# Mutations at a Helical Interface: A Minibinder Against NusB

The target is the transcription antitermination factor NusB from *Acinetobacter*.

Target sequence: MKQFPRPSTDLNLRAQVVSTLLKVQQGQSLSGILHQQLNDIPDRDRALFHELVLGTLRQWFALKAITLPLLTKPLNNETVESCLYLGLYQVLCTRIPAHAAISETVTATKQLGFHALSGIVNAILRRATRETDAFQSQLQQAHGLPSWLYKRLKKDWPAQLDDLCQQLKHTAPLTLRINQRQI

Starting binder sequence: MTEDERQELKELIERLKNDKKKSKEIAQEDKIKIIFHLAKGSEKDMDEEDLKLVLKFLKVVSNL

Structure prediction before any mutation:
């Protein structure tokens, strides 16, 4: 049975983040989507919403690379993949308590209509919490670009590409909730 | 890349190089958008000159 879509104001914050990630994957303008979606986000949650959208997208291909070996079969589901990568970003790259990150992300997977696949999301996020150092090391080692693009760029810039990839994956030293220090 | 995309990227590169302070605050969204869109569907549509332009963009953004 297919759930009737609910207005975004009934979704938890992580489901609202995933909805935004899906629109970006469909080719919509990130800045336009962010302006539109922030109108539906309570003021107190806007900084977190923005951090989760930008951070997950920044790390997307690295997050994908570390999860592929964990799956016995491809998810073939953009929504569940987005939930999974958002969950991993929270567990591995933020100071959000892992229990809250997992609970909210699994709830978002269900709210978006994929209750049957929420178990895989839960299992992988729980494993990342138990093995945080190993997952963070793998995330740091991943290049963070699509494999085809990395291979093509390596042809023209083999010596500097890995440093460039690491710079592109880094969160700025400042979060979007940011102090005023300049680096 | 289409000619419109190529021109848009060239203009973005010049804007980012000419106003680094504003570029850091705004370019994060543009950096993410471009990298993500390149990943999703551009493999067959890029020649070597397109890749050089993409690399130039990534270099500029990585120094922000």
């Amino acid at each position: 049975m297919k759930q009737f879509p609910r207005p975004s104001t009934d979704l938890n914050l992580r489901a609202q983040v995933v909805s935004t990630l899906l629109k970006v994957q469909q080719g919509q303008s990130l800045s336009g989507i962010l302006h539109q979606q922030l109108n539906d986000i309570p003021d107190r949650d806007r900084a977190l919403f923005h951090e989760l959208v930008l951070g997950t997208l920044r790390q997307w291909f690295a997050l994908k690379a570390i999860t592929l070996p964990l799956l016995t079969k491809p998810l073939n589901n953009e929504t569940v993949e987005s939930c999974l990568y958002l969950g991993l970003y929270q567990v591995l790259c933020t100071r959000i308590p892992a229990h809250a990150a997992i609970s909210e992300t699994v709830t978002a997977t269900k709210q978006l209509g994929f209750h049957a696949l929420s178990g895989i999301v839960n299992a992988i996020l729980r494993r990342a919490t138990r093995e945080t150092d190993a997952f963070q090391s793998q995330l740091q080692q991943a290049h963070g670009l699509p494999s085809w693009l990395y291979k093509r760029l390596k042809k023209d810039w083999p010596a500097q590409l890995d440093d460039l990839c690491q710079q592109l994956k880094h969160t700025a030293p400042l979060t979007l909730r940011i102090n005023q220090r300049q680096i | 890349m289409t000619e419109d995309e190529r021109q848009e990227l060239k203009e973005l590169i010049e804007r980012l190089k000419n106003d680094k302070k504003k570029s850091k605050e705004i370019a994060q969204e543009d950096k993410i958008k471009i990298i993500f869109h390149l990943a999703k569907g551009s493999e067959k549509d890029m020649d070597e000159e397109d890749l050089k332009l993409v690399l130039k963009f990534l270099k500029v953004v990585s120094n922000l």

The structures and binding outcomes described here are all computed, not measured, so experiments might show something different.

## Leu51Trp

The incumbent, meaning the best design so far, was at this point the starting binder. The first mutation replaced Leu51, on the binder's third helix, where it rested against the target's Arg152. Tryptophan is much larger, aromatic, and able to form a hydrogen bond through its ring nitrogen.

The Leu51Trp variant was, by prediction, no different from the incumbent in binding, and the incumbent stayed. Trp51 reached further, touching Leu149, Arg152, Leu153 and Asp156 of the target, with a hydrogen bond to Asp156. The whole binder shifted, however, and its Ser62 lost a hydrogen bond to the target's Gln167. The local gains were probably offset by losses elsewhere.

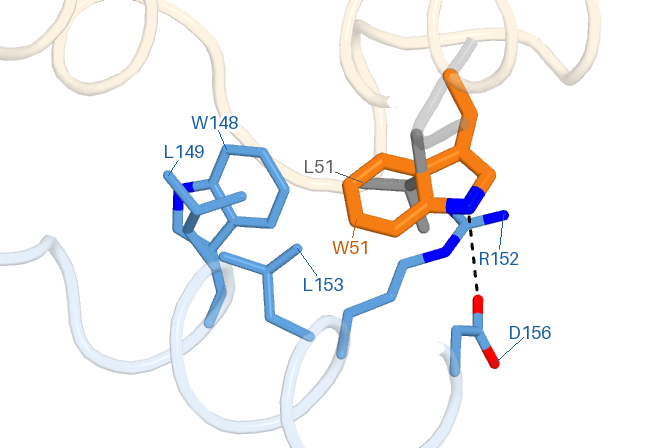
Close-up of Leu51Trp, with the old side chain in gray, the new one in orange, and target residues Trp148, Leu149, Arg152, Leu153 and Asp156 in blue. Dashes in these pictures mark polar contacts in a single prediction; only those that persist from model to model count as bonds in the text.

## Phe36Tyr

Phe36 lies on the binder's second helix. In the incumbent its ring sat among Val24, Gln25, Leu57, Trp60 and Phe61 of the target, a largely nonpolar and aromatic setting. Tyrosine keeps the ring and adds a hydroxyl group.

In this binder, Phe36Tyr was predicted to reduce binding, so the phenylalanine was kept. The model did not settle on a reliable placement for Tyr36, so its contacts cannot be compared. One plausible reason is that the polar hydroxyl was poorly accommodated by such nonpolar surroundings.

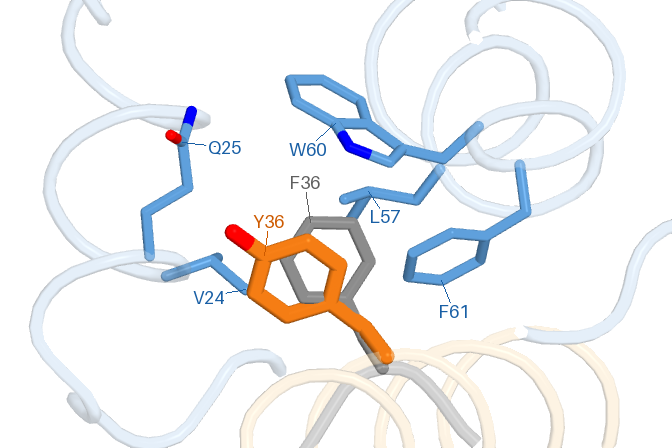
Close-up of Phe36Tyr with target residues Val24, Gln25, Leu57, Trp60 and Phe61.

## Phe36Met + Glu43Leu

This variant carried two mutations. Phe36 was again the residue set among the target's Val24, Gln25, Leu57, Trp60 and Phe61, and methionine offered a flexible, nonpolar chain without a ring. Glu43, in the loop after the binder's second helix, lay against the target's Trp148, and leucine removed its negative charge.

The binder bearing Phe36Met + Glu43Leu underperformed the incumbent by a wide margin in the predictions, and neither mutation was kept. Neither new side chain was placed with confidence. Loss of the aromatic ring at position 36 may have contributed, but the two mutations were made together and their effects cannot be separated.

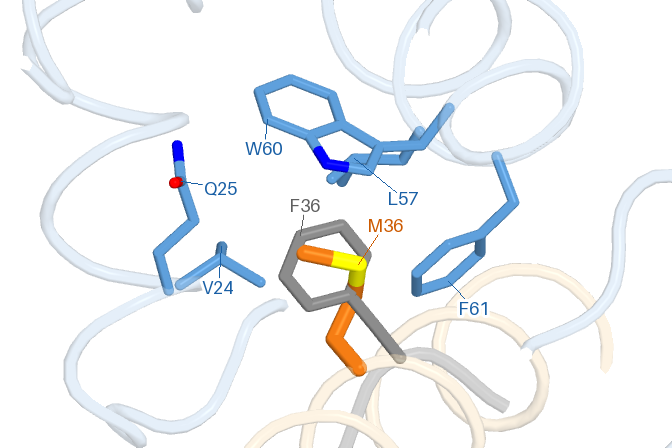
Close-up of Phe36Met, from the variant that also carried Glu43Leu, with target residues Val24, Gln25, Leu57, Trp60 and Phe61.

## Leu58Val

Leu58, on the binder's third helix, touched two leucines of the target, Leu164 and Leu168. Valine is also nonpolar, but shorter and branched closer to the backbone.

The predicted grip of the Leu58Val variant on the target loosened greatly, and Leu58 remained in the incumbent. Val58 had no dependable position in the model. The character of the side chain was unchanged, so its reduced size is the likelier problem: valine may not fill the space that leucine occupied.

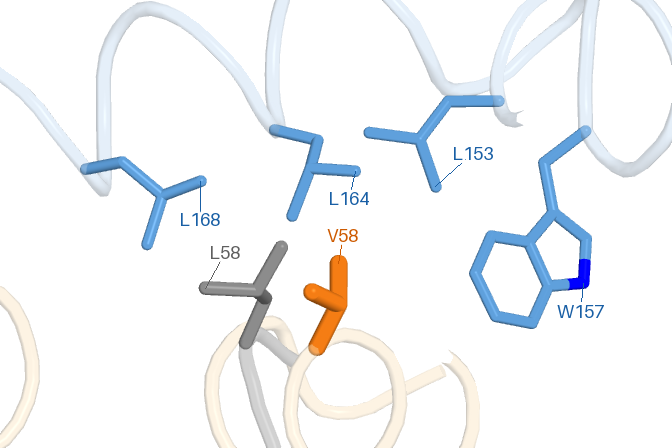
Close-up of Leu58Val with target residues Leu153, Trp157, Leu164 and Leu168.

## Lys31Arg

Lys31, on the binder's second helix, lay against the target's Leu168. Arginine preserves the positive charge but has a larger head group with more ways to form hydrogen bonds.

Were the binder to take on Lys31Arg, the expected result would be no real change in binding, and the incumbent stood. Arg31 kept the contact with Leu168 and gained a hydrogen bond to that residue's backbone. It also came close to the target's Arg58, which carries the same charge, and the binder's Glu29 lost its contact with the target's Leu54. The new hydrogen bond may have been paid for by the repulsion.

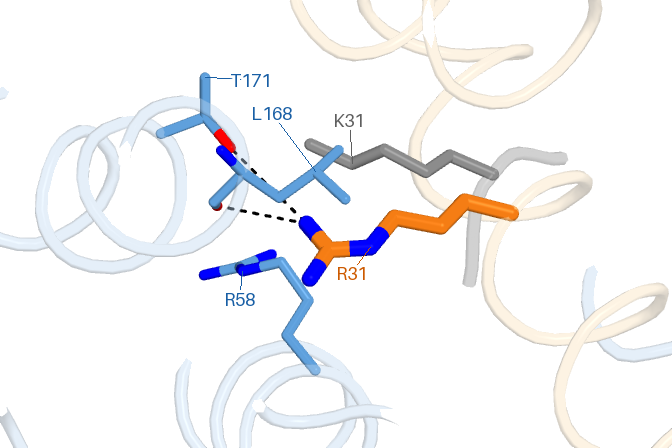
Close-up of Lys31Arg with target residues Arg58, Leu168 and Thr171.

## Leu55Phe

Leu55 sits on the binder's third helix, where in the incumbent it touched only Trp157 of the target. Phenylalanine is larger, and its flat aromatic ring can cover more nonpolar surface.

Computed for Leu55Phe: much tighter binding to the target. The variant became the new incumbent, carrying Phe55 forward. The ring contacted Leu153, Trp157, Gln160 and Leu164 of the target, and the binder's Glu48 formed a salt bridge with the target's Arg152. The broader nonpolar contact is the likely main reason, although the salt bridge may have helped.

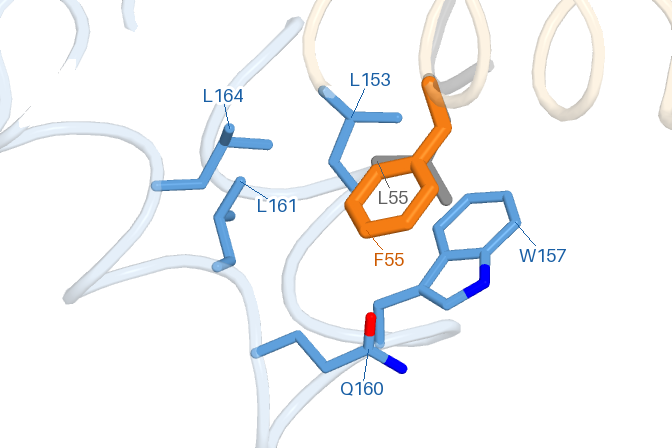
Close-up of Leu55Phe with target residues Leu153, Trp157, Gln160, Leu161 and Leu164.

## Leu64Phe

Leu64 is the binder's last residue, in the loose end beyond the third helix. It had no steady contact with the target. Phenylalanine brought a larger, aromatic side chain to the same place.

The Leu64Phe variant was predicted to be a stronger binder than the incumbent, and it took over that role with both Phe55 and Phe64. Yet Phe64 made no steady target contact either, and the binder's Val61 lost its contact with the target's Leu168. The contacts do not explain this improvement.

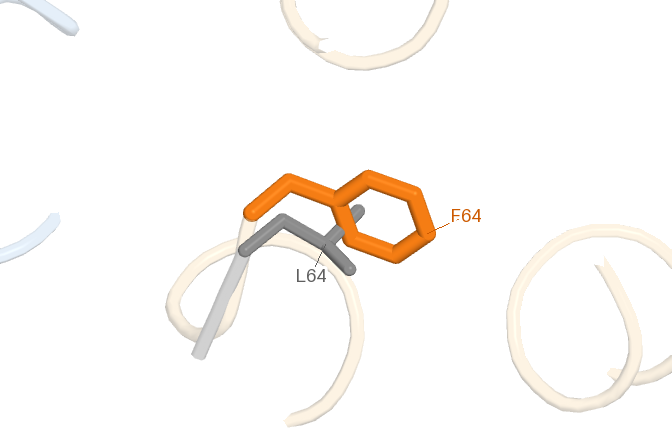
Close-up of Leu64Phe, with no target residue near enough to be drawn.

## Phe55Asn

The next variant returned to position 55. Phe55 now touched the target's Leu153, Trp157, Gln160 and Leu164. Asparagine is smaller, and it replaces the ring with a polar amide.

In this binder, Phe55Asn was predicted to reduce binding severely, and Phe55 was retained. The model gave no trustworthy placement for Asn55. A short polar group is probably a poor substitute for a ring at a site lined mostly by nonpolar target side chains.

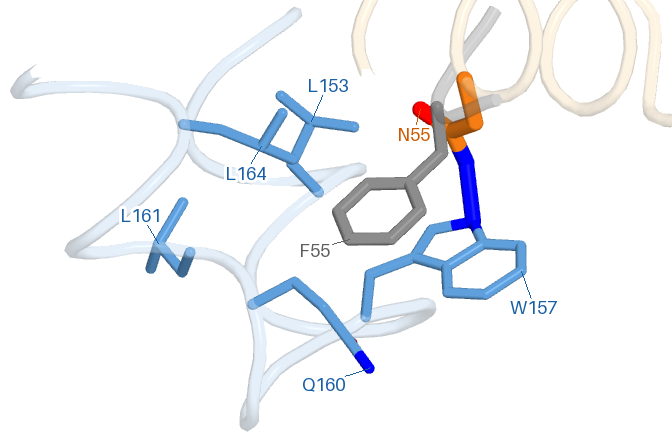
Close-up of Phe55Asn with target residues Leu153, Trp157, Gln160, Leu161 and Leu164.

## Glu43Gln

Glu43, in the binder's loop, still lay against the target's Trp148. Glutamine is nearly the same size and shape but carries no charge, which makes this a test of the charge itself.

The binder bearing Glu43Gln performed like the incumbent in the predictions, and the incumbent was unchanged. Gln43 kept the contact with Trp148. This suggests that the contact depends more on the shape of the side chain than on its negative charge.

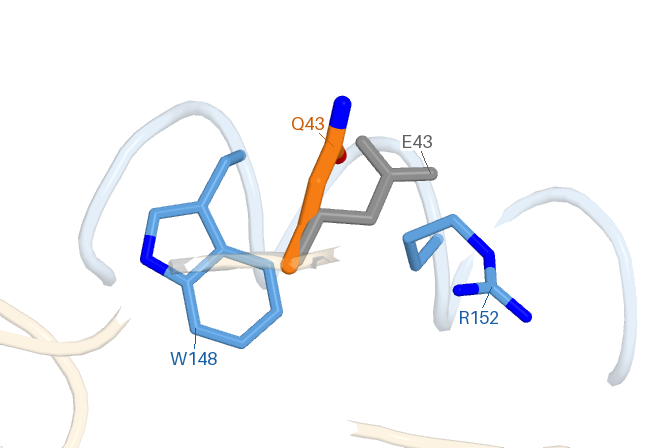
Close-up of Glu43Gln with target residues Trp148 and Arg152.

## Glu43Lys + Leu51Val

Two positions changed together here. Glu43 rested on the target's Trp148, and lysine reversed its charge. Leu51, on the third helix, touched the target's Arg152 and Leu153, and valine shortened it.

The predicted grip of the Glu43Lys + Leu51Val variant on the target loosened greatly, so neither mutation was carried forward. Lys43 only grazed Trp148, while Val51 touched Arg152 and Trp157 but no longer Leu153. The weakened contact at Trp148 may be part of the cause, but the pair does not show which mutation did more harm.

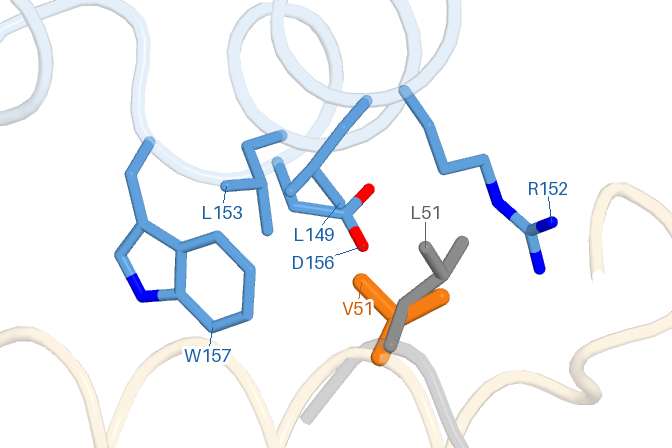
Close-up of Leu51Val, from the variant that also carried Glu43Lys, with target residues Leu149, Arg152, Leu153, Asp156 and Trp157.

## Lys40Arg + Leu51Met

Lys40, near the end of the binder's second helix, made only slight contact with the target's Gln25, Gln26 and Gly27. Arginine kept its charge. Leu51 again touched Arg152 and Leu153 of the target, and methionine gave it a longer, flexible, nonpolar chain.

Were the binder to take on Lys40Arg + Leu51Met, the expected result would be an improvement in binding. The variant became the incumbent, with Arg40 and Met51 joining Phe55 and Phe64. Arg40 formed a hydrogen bond to the backbone of the target's Val24 and touched Gly27. Met51 reached Trp148, Arg152, Leu153 and Trp157. Both sets of new contacts could plausibly help, but their shares cannot be divided.

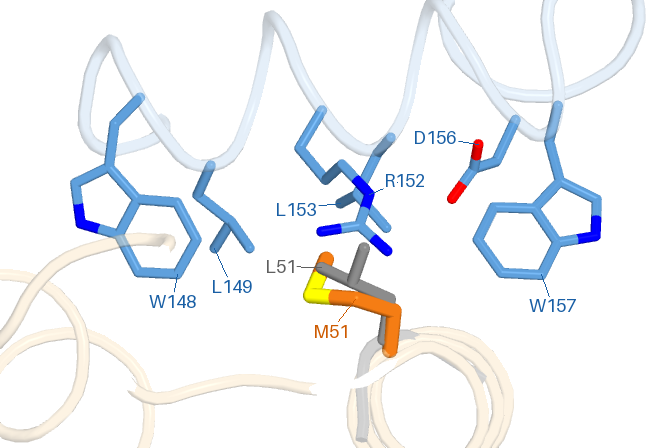
Close-up of Leu51Met, from the variant that also carried Lys40Arg, with target residues Trp148, Leu149, Arg152, Leu153, Asp156 and Trp157.

## Phe36Trp + Arg40Trp

Both mutations lay on the binder's second helix. Phe36 kept its place among the target's Val24, Gln25, Leu57, Trp60 and Phe61, and Arg40 held its hydrogen bond to the backbone of Val24 and its contact with Gly27. Tryptophan replaced each.

Computed for Phe36Trp + Arg40Trp: weaker binding to the target, so the incumbent held. Trp36 kept every contact of the phenylalanine and added a hydrogen bond to the backbone of Leu57. Trp40 touched Gln25 and bonded to its backbone, but lost Val24 and Gly27. The contacts do not clearly account for the result, and the two mutations were not tested apart.

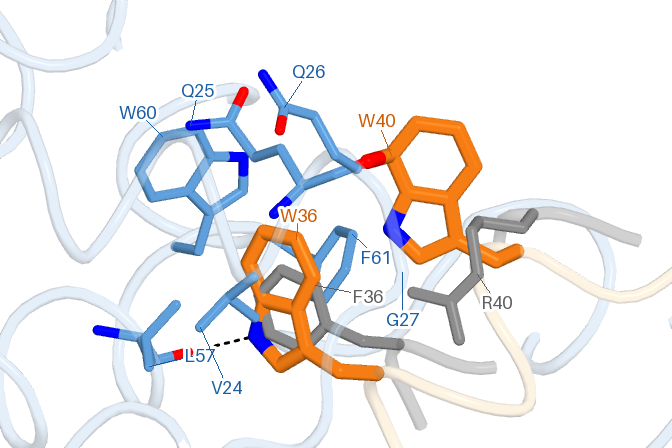
Close-up of Phe36Trp and Arg40Trp with target residues Val24, Gln25, Gln26, Gly27, Leu57, Trp60 and Phe61.

## Glu29Leu + Ile32Val

These two residues are neighbors on the binder's second helix. Glu29 touched the target's Leu30, and Ile32 touched Leu30 and Leu57. Leucine made the first position nonpolar, and valine trimmed the second slightly.

The Glu29Leu + Ile32Val variant was, by prediction, no different from the incumbent in binding, and the incumbent stayed. Both new side chains kept the contacts of the old ones. That may be why little changed, though opposing effects of the two mutations cannot be excluded.

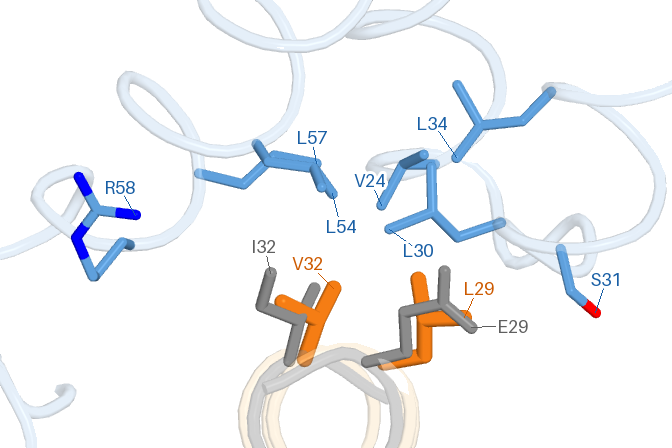
Close-up of Glu29Leu and Ile32Val with target residues Val24, Leu30, Ser31, Leu34, Leu54, Leu57 and Arg58.

## Ser62Ala

Ser62, near the end of the binder's third helix, formed a hydrogen bond with the target's Gln167 and touched Leu168. Alanine is about as small but has no hydroxyl group.

In this binder, Ser62Ala was not predicted to alter binding, and Ser62 stayed. Ala62 still touched Leu168 but lost the hydrogen bond, while the binder's Val61 gained a contact with Leu168. The hydrogen bond to Gln167 may therefore contribute little, or its loss may have been offset.

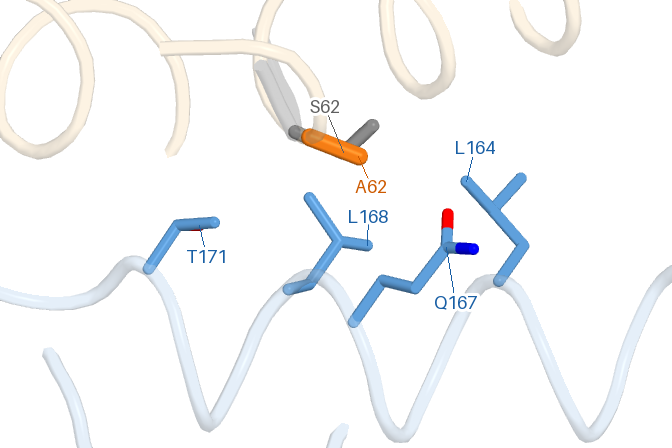
Close-up of Ser62Ala with target residues Leu164, Gln167, Leu168 and Thr171.

## Phe36Tyr on the Later Incumbent

The same mutation was tried again, now in a binder carrying Arg40, Met51, Phe55 and Phe64. Phe36 still touched Val24, Gln25, Leu57, Trp60 and Phe61 of the target.

The binder bearing Phe36Tyr underperformed the incumbent by a wide margin in the predictions, and Phe36 was kept. This time the new ring was placed: Tyr36 touched Val24, Leu57 and Trp60, but not Gln25 or Phe61. Nearby, the binder's Ile35 lost Phe61 and Pro146, and the backbone of its Leu38 lost a hydrogen bond to Trp148. The added hydroxyl probably fits this nonpolar setting poorly.

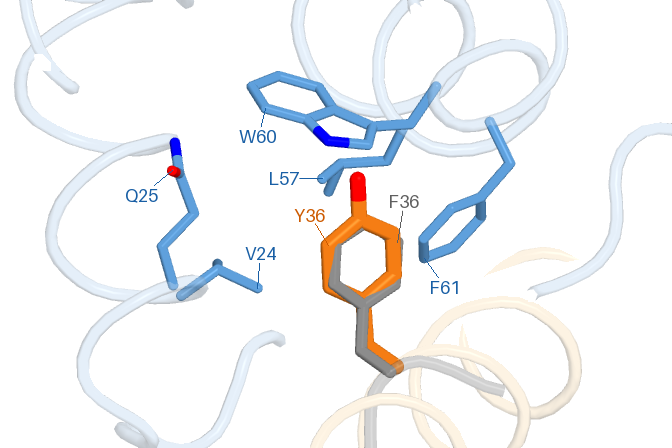
Close-up of Phe36Tyr in the later incumbent, with target residues Val24, Gln25, Leu57, Trp60 and Phe61.

## Lys59Gln

Lys59, on the binder's third helix, lay against the target's Leu164. Glutamine is shorter and uncharged.

The predicted grip of the Lys59Gln variant on the target neither tightened nor loosened, and Lys59 remained. Gln59 made only light contact with Gln160 and Leu164. Neither the charge nor the full length of the lysine seems to matter much here.

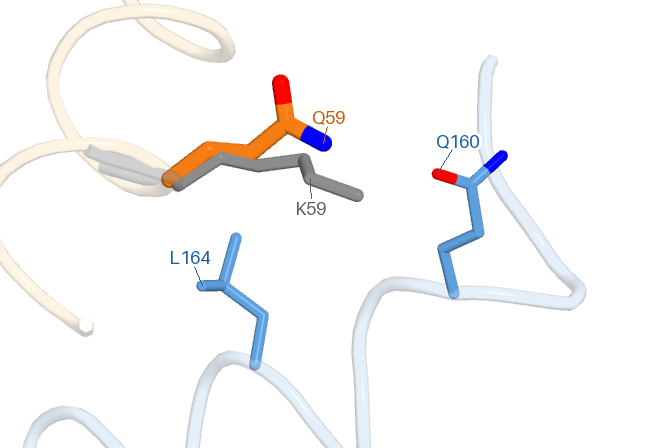
Close-up of Lys59Gln with target residues Gln160 and Leu164.

## The Final Design

The best design overall was the incumbent formed by Lys40Arg + Leu51Met, which also carried Leu55Phe and Leu64Phe. It was predicted to bind far better than the starting binder.

Final binder sequence: MTEDERQELKELIERLKNDKKKSKEIAQEDKIKIIFHLARGSEKDMDEEDMKLVFKFLKVVSNF

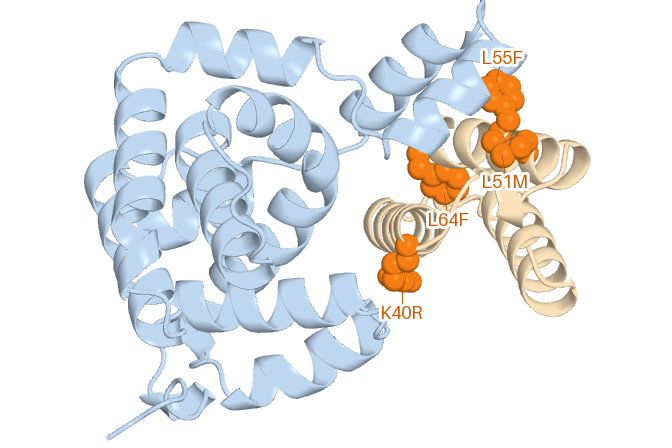
The whole final complex, with the target in pale blue, the binder in pale orange, and the side chains that differ from the start as orange spheres.

## What This Target Wants from a Binder

The predictions favor a binder that presents well-sized nonpolar side chains from two helices. On the second helix, position 36 calls for phenylalanine. Tyrosine was predicted to be worse in both backgrounds, and methionine and tryptophan appeared only in weaker pairs, so the case against those two is less certain.

On the third helix, position 55 favors a large aromatic side chain that can cover Leu153, Trp157 and Leu164 of the target: phenylalanine surpassed leucine, and asparagine fared very badly. Position 58 favors leucine over the shorter valine. At position 51, methionine belonged to an improved pair and valine to a much weaker one, while tryptophan alone, in the starting binder, brought no gain. A long, flexible, nonpolar chain is a reasonable choice there, but not a proven one.

Arginine at position 40 is similarly promising, having been tested only alongside Met51. At position 43, glutamate and glutamine were equivalent, while lysine and leucine occurred only in much weaker pairs. Positions 31, 59 and 62 tolerated the single changes tried, as did positions 29 and 32 when changed together. The predicted benefit of Phe64 has no visible explanation at the interface, so it offers no general rule.

What to avoid, on these predictions, is adding polar groups where the binder meets the target's nonpolar and aromatic side chains, or shortening a side chain that fills space there. An extra contact or hydrogen bond is no guarantee of tighter predicted binding, as Leu51Trp and Lys31Arg both showed.